# A nanobody against a bacterial DUF503 domain-containing protein

The surface covered by this nanobody was a patch of strands and loops, bordered by a helix, on a bacterial DUF503 domain-containing protein.

Target sequence: MMVAVCQIELYIPGCTSLKEKRFALKSVKTRIRNKFNVSVSEIDKNDKWQRATLGIAFICNDRKIIDSAFTQILTLIEGDVRLEVIDHIVDIY

Starting nanobody: QLQLVESGGGLVQAGGSMRLSCAASRNIADYLYGWHRQAPGKQRELVAKIRNEKTAYADSVKGRFTISRDNTKNTVYLQMNSLKVEDTAVYYCAAYDRRDTADYWGQGTQVTVSS

Co-folded model of the target and the binder:
């Protein structure tokens, strides 16, 4: 049994309010939950409206499935005009 | 200081096309670029962005708008086709240094789509 975790650092171009940030993040979290059987949450409360960190986790016993899921999730995020991926870190326990 | 100047806006009939230009005052190869718009009474929205060869679009303009850039001219373009009255807005060019979150904005250019 493996626990797969991905932390994704996001940039939100031109964001000027916490309300705008929350709207964009809620939208993308909903889409991730709808397509993938994963837990997703904003894991760092950052006062910078243009930055956010998402945490994604799920249980899996196949490394190929883990890699495919995180690749697809990153692609979904990168297809959102409001969001730019700065970096991500994958940890498997 | 990076300066951005938009041009190419004006009046166009619905179904028409228009190309906006955003000239940068210096080399901007490492920046993320975006076109935002703000219609009267609405929040400003990002409609297109480009970094290197990667582009993304808002659903409301996907298939009709194309963002591109010419690094030799330090210019970013927005080609707008099949224009609708709903596309009427002030369009702003922006450049973002996502490493330190510095934003650079133009003053905007008006696009008016008449029926």
């Amino acid at each position: 049994m493996m626990v797969a975790v991905c932390q994704i650092e996001l940039y939100i171009p031109g964001c000027t309010s916490l309300k705008e940030k929350r709207f964009a993040l809620k939208s993308v979290k909903t889409r991730i939950r709808n397509k993938f059987n994963v837990s997703v949450s904003e894991i760092d409360k950052n006062d910078k409206w243009q930055r956010a960190t998402l945490g994604i986790a799920f249980i899996c016993n196949d490394r190929k499935i883990i890699d495919s899921a995180f690749t697809q999730i990153l692609t979904l995020i990168e297809g959102d005009v409001r969001l730019e991926v700065i970096d991500h870190i994958v940890d498997i326990y | 200081q990076l300066q951005l100047v938009e041009s190419g806006g004006g009046l166009v009939q619905a179904g028409g096309s228009m190309r906006l230009s955003c000239a940068a005052s210096r080399n901007i190869a490492d920046y993320l670029y975006g076109w935002h718009r703000q219609a009267p009474g609405k929040q400003r929205e990002l409609v297109a962005k480009i970094r290197n060869e990667k582009t993304a679009y808002a659903d409301s303009v996907k298939g009709r708008f194309t963002i591109s850039r010419d690094n030799t001219k330090n210019t970013v373009y927005l080609q707008m086709n099949s224009l609708k009255v709903e596309d009427t807005a002030v369009y702003y060019c922006a450049a973002y240094d996502r490493r330190d979150t510095a934003d650079y904005w133009g003053q905007g250019t008006q696009v008016t789509v008449s029926s």

All structures were generated computationally, and each effect on binding was predicted from them rather than measured. Residues are numbered sequentially along each chain, not by an antibody scheme. Each design made one swap in the parent, the best nanobody up to that point.

## Design 1: A56->S

Binder A56, in CDR2, rested against target V81. Serine was predicted to leave the stability of the complex about the same, and the parent was kept. S56 met V81 too, so there seemed to be room for a hydroxyl but no benefit from it.

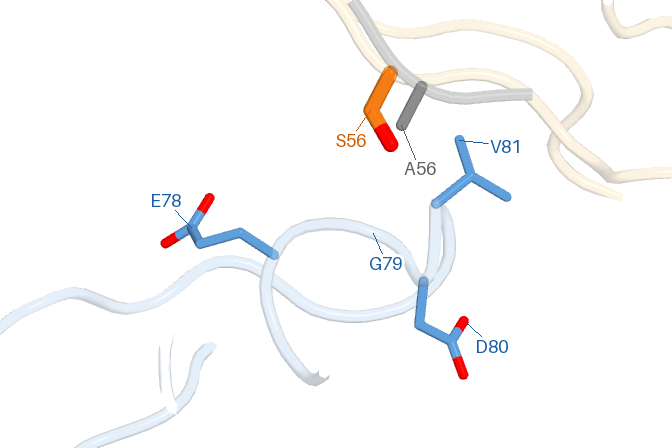
A56->S beside target E78, G79, D80 and V81, with the old side chain gray, the new one orange and target residues blue. The close-ups each come from a single predicted structure, whose polar contacts are dashed; a bond that most other predictions lack is treated as absent in the text.

## Design 2: K49->V

In CDR2, K49 formed a salt bridge with target E84, hydrogen-bonded to the backbone of V81 and L83, and lay against V81. The swap was predicted to destabilize the complex greatly and was discarded. No reliable binding pose emerged, probably because short, uncharged valine could replace none of lysine's polar bonds.

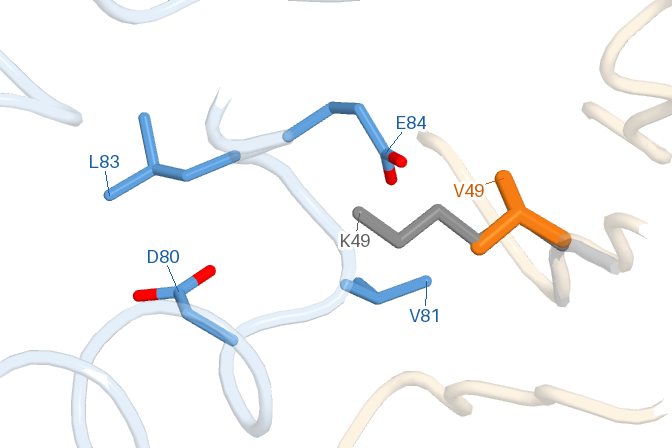
K49->V overlaid on the parent's pose, with target D80, V81, L83 and E84.

## Design 3: Y96->E

The ring of Y96, in CDR3, lay against target Y11 and P13. Glutamate was predicted to destabilize the complex, so tyrosine stayed. The variant could not be placed with confidence; a charge beside two largely nonpolar rings may have been costly.

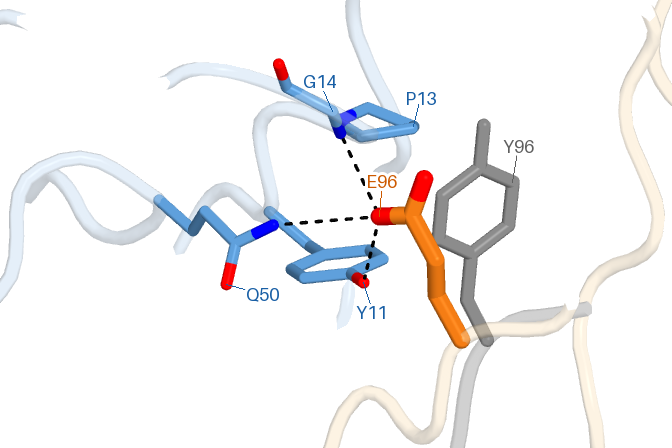
Y96->E near target Y11, P13, G14 and Q50.

## Design 4: K49->I

Isoleucine replaced the lysine that linked target E84 to the backbone of V81 and L83. A large destabilization was predicted, and the parent stood. The pose was uncertain. Although larger than valine, isoleucine likewise lacks a charged amino group, the likely cause of both losses.

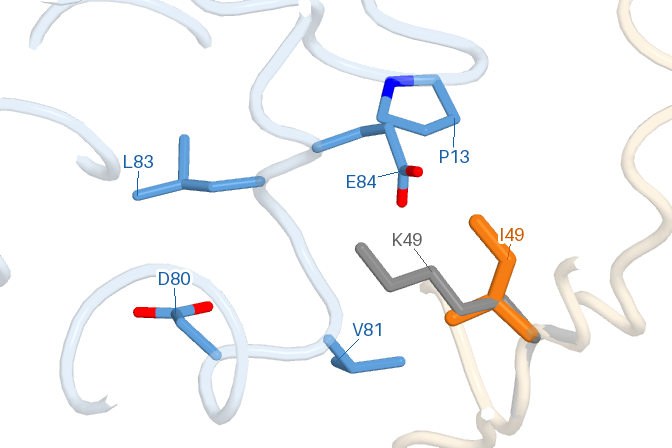
K49->I superimposed on the parent's pose, with target P13, D80, V81, L83 and E84.

## Design 5: A56->Y

Tyrosine took the place of the alanine touching target V81. It was predicted to destabilize the complex and was dropped. Modelling gave no dependable pose, but the tolerance of serine suggested that the ring was too bulky.

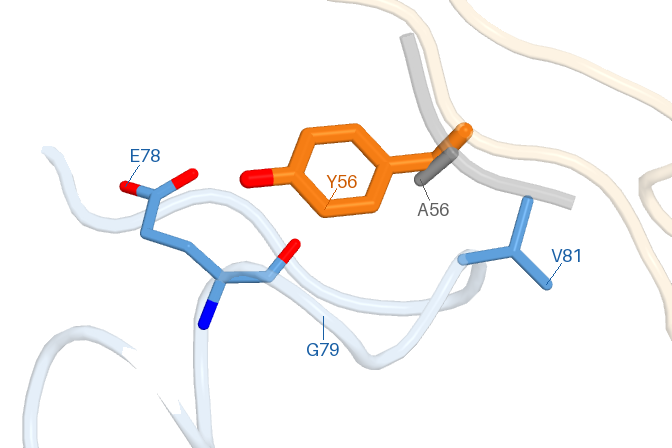
A56->Y near target E78, G79 and V81.

## Design 6: T101->D

T101, in CDR3, only grazed target Q50. Aspartate was predicted to stabilize the complex, and this design became the parent. D101 formed a salt bridge with target R51, so the gain plausibly came from giving a nearly idle position a polar partner.

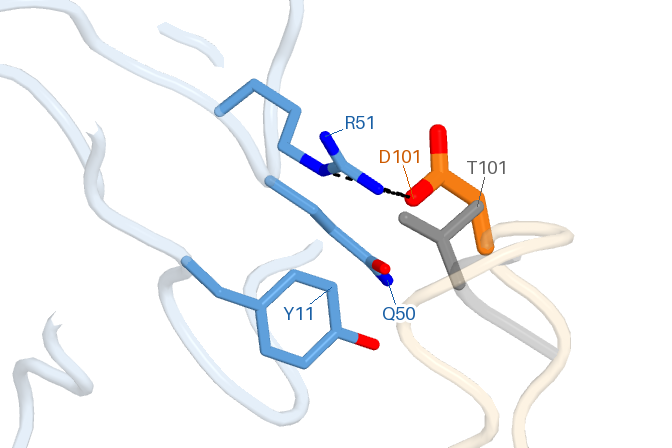
T101->D with target Y11, Q50 and R51.

## Design 7: D103->E

Further along CDR3, D103 hydrogen-bonded to target Y11 and Q50. The prediction was a more stable complex, and E103 was carried forward alongside D101.

Glutamate kept both bonds and added one to the backbone of target G14, probably through the reach of its extra methylene group. Elsewhere, binder D101 gained a salt bridge with target K48 and binder W105 settled against G14, while binder L32 lost contact with Y11.

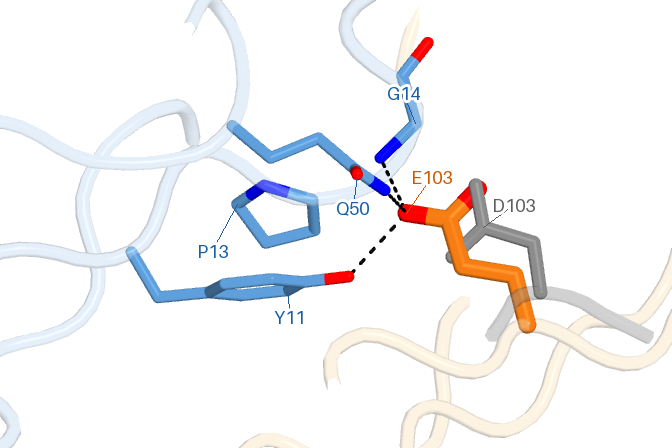
D103->E with target Y11, P13, G14 and Q50.

## Design 8: A56->K

Binder A56, still against target V81, became lysine. This was predicted to destabilize the complex, so alanine remained. K56 merely brushed target E78 and V81, while binder D101 leaned on target R51 but lost its bridge to K48. As with tyrosine, a large side chain seemed to fit poorly.

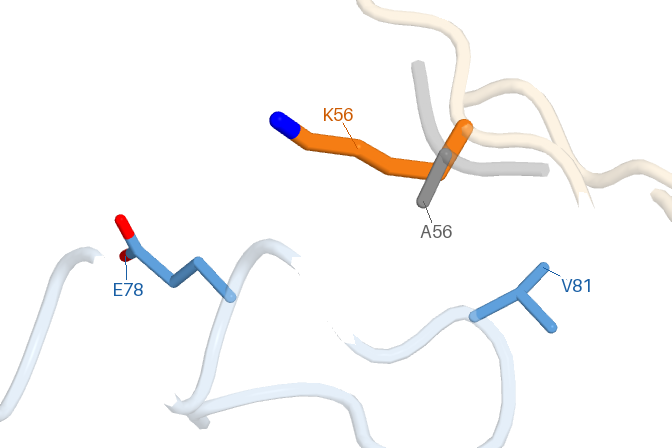
A56->K beside target E78 and V81.

## Design 9: D101->S

The parent's D101 formed salt bridges with target K48 and R51. With serine, predicted stability hardly moved, and aspartate was retained. S101 hydrogen-bonded to target R51, suggesting that a neutral partner could serve about as well as a charged one.

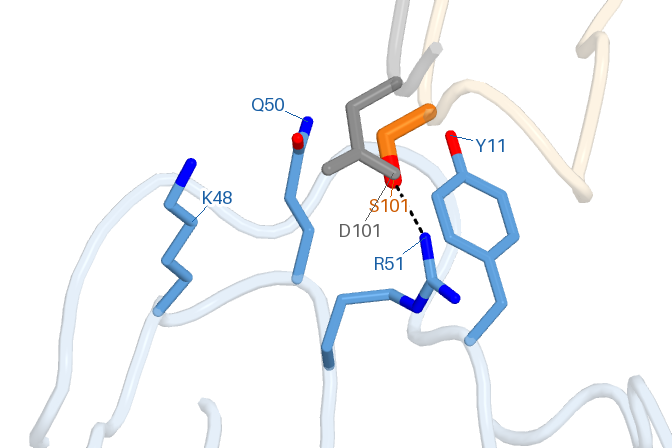
D101->S with target Y11, K48, Q50 and R51.

## Design 10: R98->L

R98, in CDR3, pressed against target Y11, formed a salt bridge with E84 and hydrogen-bonded through its own backbone to target R51. Leucine was predicted to stabilize the complex, giving a new parent.

L98 gave up the salt bridge but kept the other contacts. The binder's own R51, already paired with target E84, now also packed against it and bonded to the backbone of target V85, and binder D101 met Y11. With binder K49 and R51 both serving E84, another positive charge may have been redundant, and its removal may have let binder R51 settle closer.

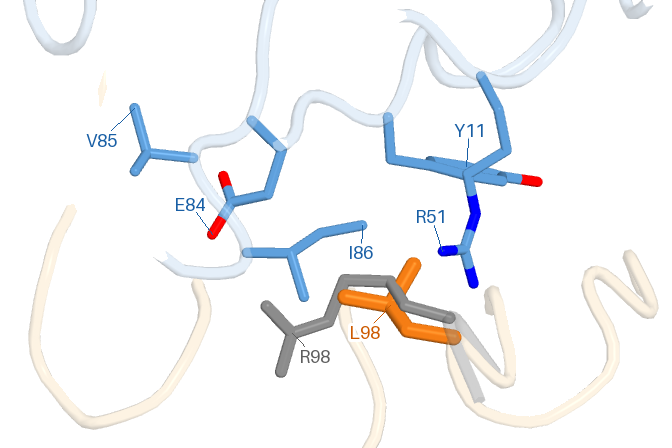
R98->L among target Y11, R51, E84, V85 and I86.

## Design 11: Y96->T

Threonine replaced the tyrosine lying across target Y11 and P13. Neither stabilization nor destabilization was predicted, and the parent was unchanged. T96 touched Y11 alone, and binder L32 regained its contact with Y11, perhaps offsetting the missing ring.

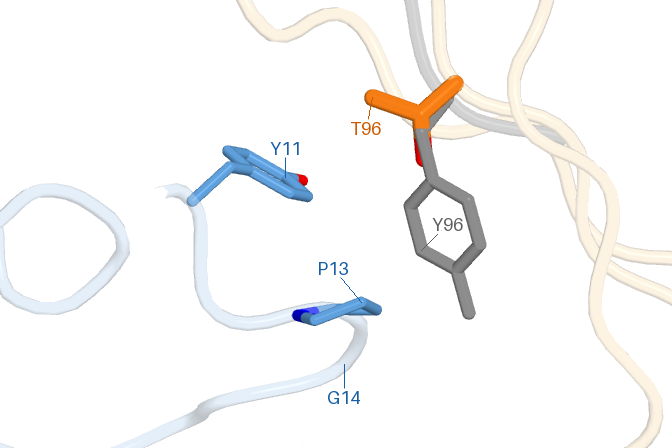
Y96->T near target Y11, P13 and G14.

## Design 12: D100->T

D100, in CDR3, had no lasting contact with the target. The swap made little difference to predicted stability and was not adopted. Threonine found no steady partner either, which probably explained the indifference.

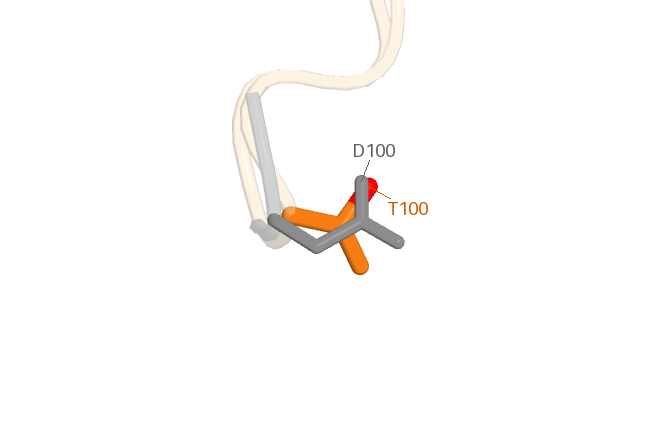
D100->T, with no target residue close enough to draw.

## Design 13: A58->V

In CDR2, A58 made only glancing contact with target V81. The complex was predicted to be about as stable with valine, and alanine stayed. V58 still just skimmed V81, apparently too peripheral for the added bulk to count.

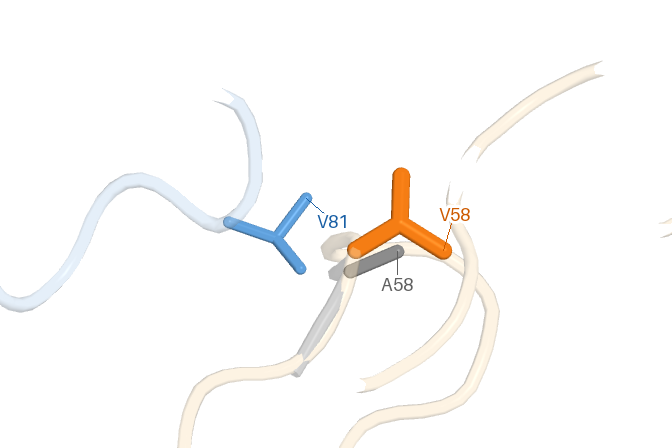
A58->V beside target V81.

## Design 14: L98->S

Binder L98 lay against target Y11, with its backbone bonded to target R51. Serine was predicted to destabilize the complex and was rejected.

S98 lost both contacts and only grazed target I86. Binder D101 also stopped packing against target Y11 and R51, and new contacts from binder K49 to the target V81 backbone and binder K54 to target E78 did not appear to compensate. The position seemed to need the nonpolar bulk supplied by leucine or by arginine's stem.

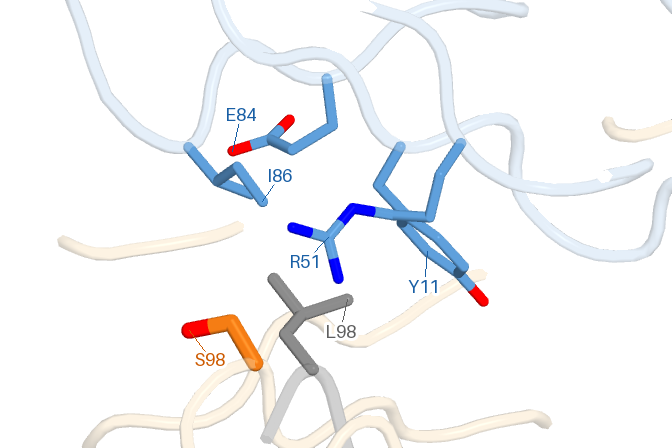
L98->S with target Y11, R51, E84 and I86.

## Design 15: Y96->V

Binder Y96, in contact with target Y11 and P13, became valine. Predicted stability was essentially unaltered, so the parent stood. V96 kept the Y11 contact, and binder E103 also packed there. Valine and threonine together suggested that the ring was dispensable and that glutamate's charge had been the problem, although glutamate was tried in an earlier parent.

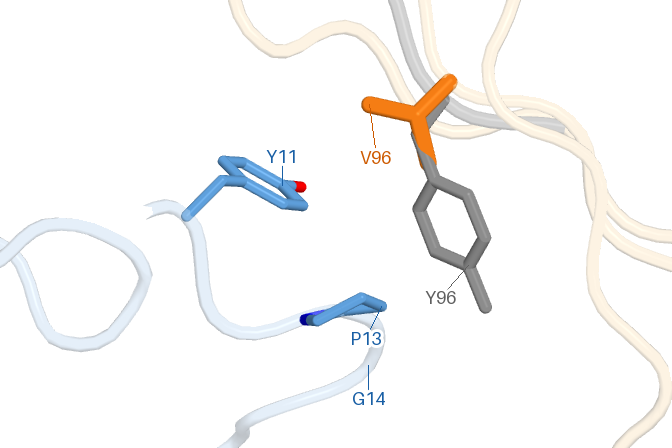
Y96->V near target Y11, P13 and G14.

## Design 16: D101->N

By now binder D101 rested on target Y11 and R51 and formed salt bridges with target K48 and R51. Asparagine was predicted to be roughly neutral for stability and was not kept. N101 preserved the packing and hydrogen-bonded to target R51 and, through its own backbone, to Q50. Hydrogen bonds again seemed able to stand in for charge.

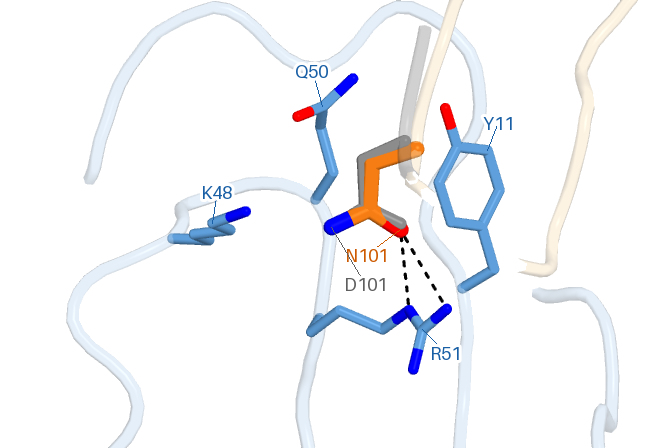
D101->N with target Y11, K48, Q50 and R51.

## Design 17: R51->Y

The binder's R51, in CDR2, lay along target E84, formed a salt bridge with it and bonded to the V85 backbone. Destabilization was predicted for tyrosine, so arginine remained. Y51 retained only the packing against E84, pointing to the lost polar bonds as the likely cost.

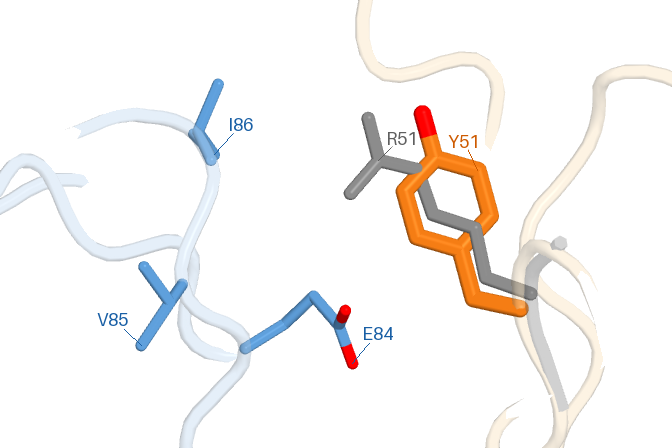
Binder R51->Y beside target E84, V85 and I86.

## Design 18: K49->Q

In this parent, K49 touched target V81, bonded to the L83 backbone and paired with E84. Glutamine was predicted to destabilize the complex severely and was set aside. No trustworthy pose was found. Since glutamine can donate hydrogen bonds yet fared like valine and isoleucine, lysine's charge and reach were probably what mattered.

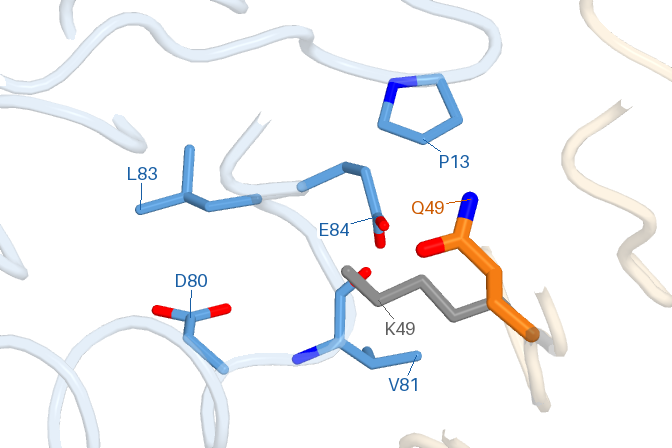
K49->Q overlaid on the parent's pose, with target P13, D80, V81, L83 and E84.

## Design 19: Y57->D

Y57, in CDR2, lightly brushed target G79 and V81. No appreciable change in stability was predicted, and the parent was retained. D57 kept only a faint contact with V81, suggesting that neither side chain contributed much.

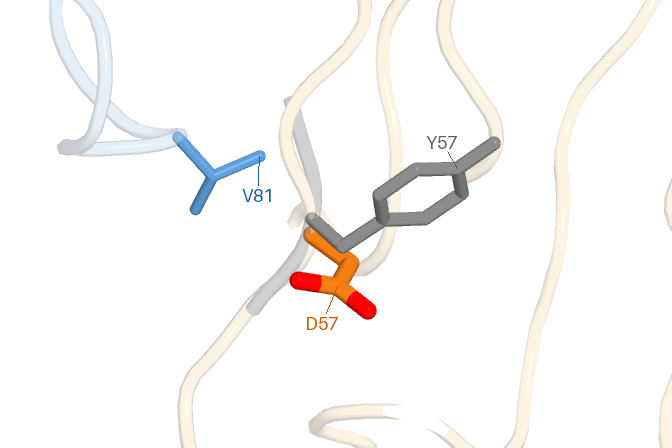
Y57->D beside target V81.

## What the target wants from a binder

Design 10 was the best overall, carrying T101->D + D103->E + R98->L. Together these swaps were predicted to stabilize the complex greatly relative to the start, and the interface was modelled with confidence.

Final nanobody: QLQLVESGGGLVQAGGSMRLSCAASRNIADYLYGWHRQAPGKQRELVAKIRNEKTAYADSVKGRFTISRDNTKNTVYLQMNSLKVEDTAVYYCAAYDLRDDAEYWGQGTQVTVSS

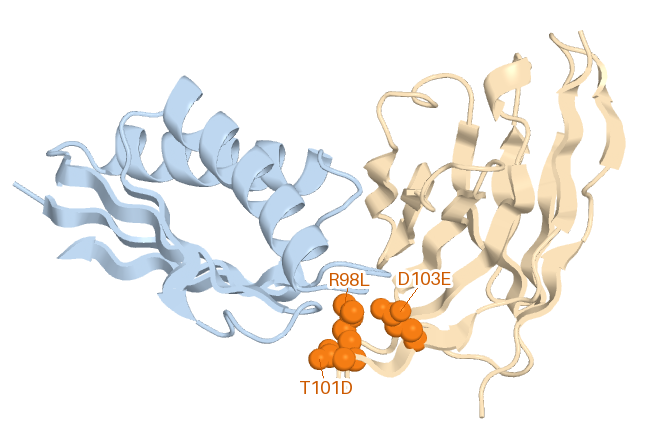
The final complex, with the target pale blue, the binder pale orange and side chains that differ from the start as orange spheres.

The predictions favored two long, positive side chains at target E84: binder K49 above all, and binder R51, each also bonding to the target backbone. Around target Y11, they favored nonpolar leucine at binder position 98 and glutamate at 103, long enough to reach the backbone of target G14. Binder position 101 suited a small polar residue able to engage target R51, with aspartate, serine and asparagine about equal. Binder L32 and L46 covered target P13 but were never varied.

The predictions disfavored replacing binder K49 or R51, shrinking 98 to serine, placing a large residue at 56, or putting glutamate at 96, where tyrosine, threonine and valine all served. The swaps tried at peripheral binder positions 57, 58 and 100 made little predicted difference.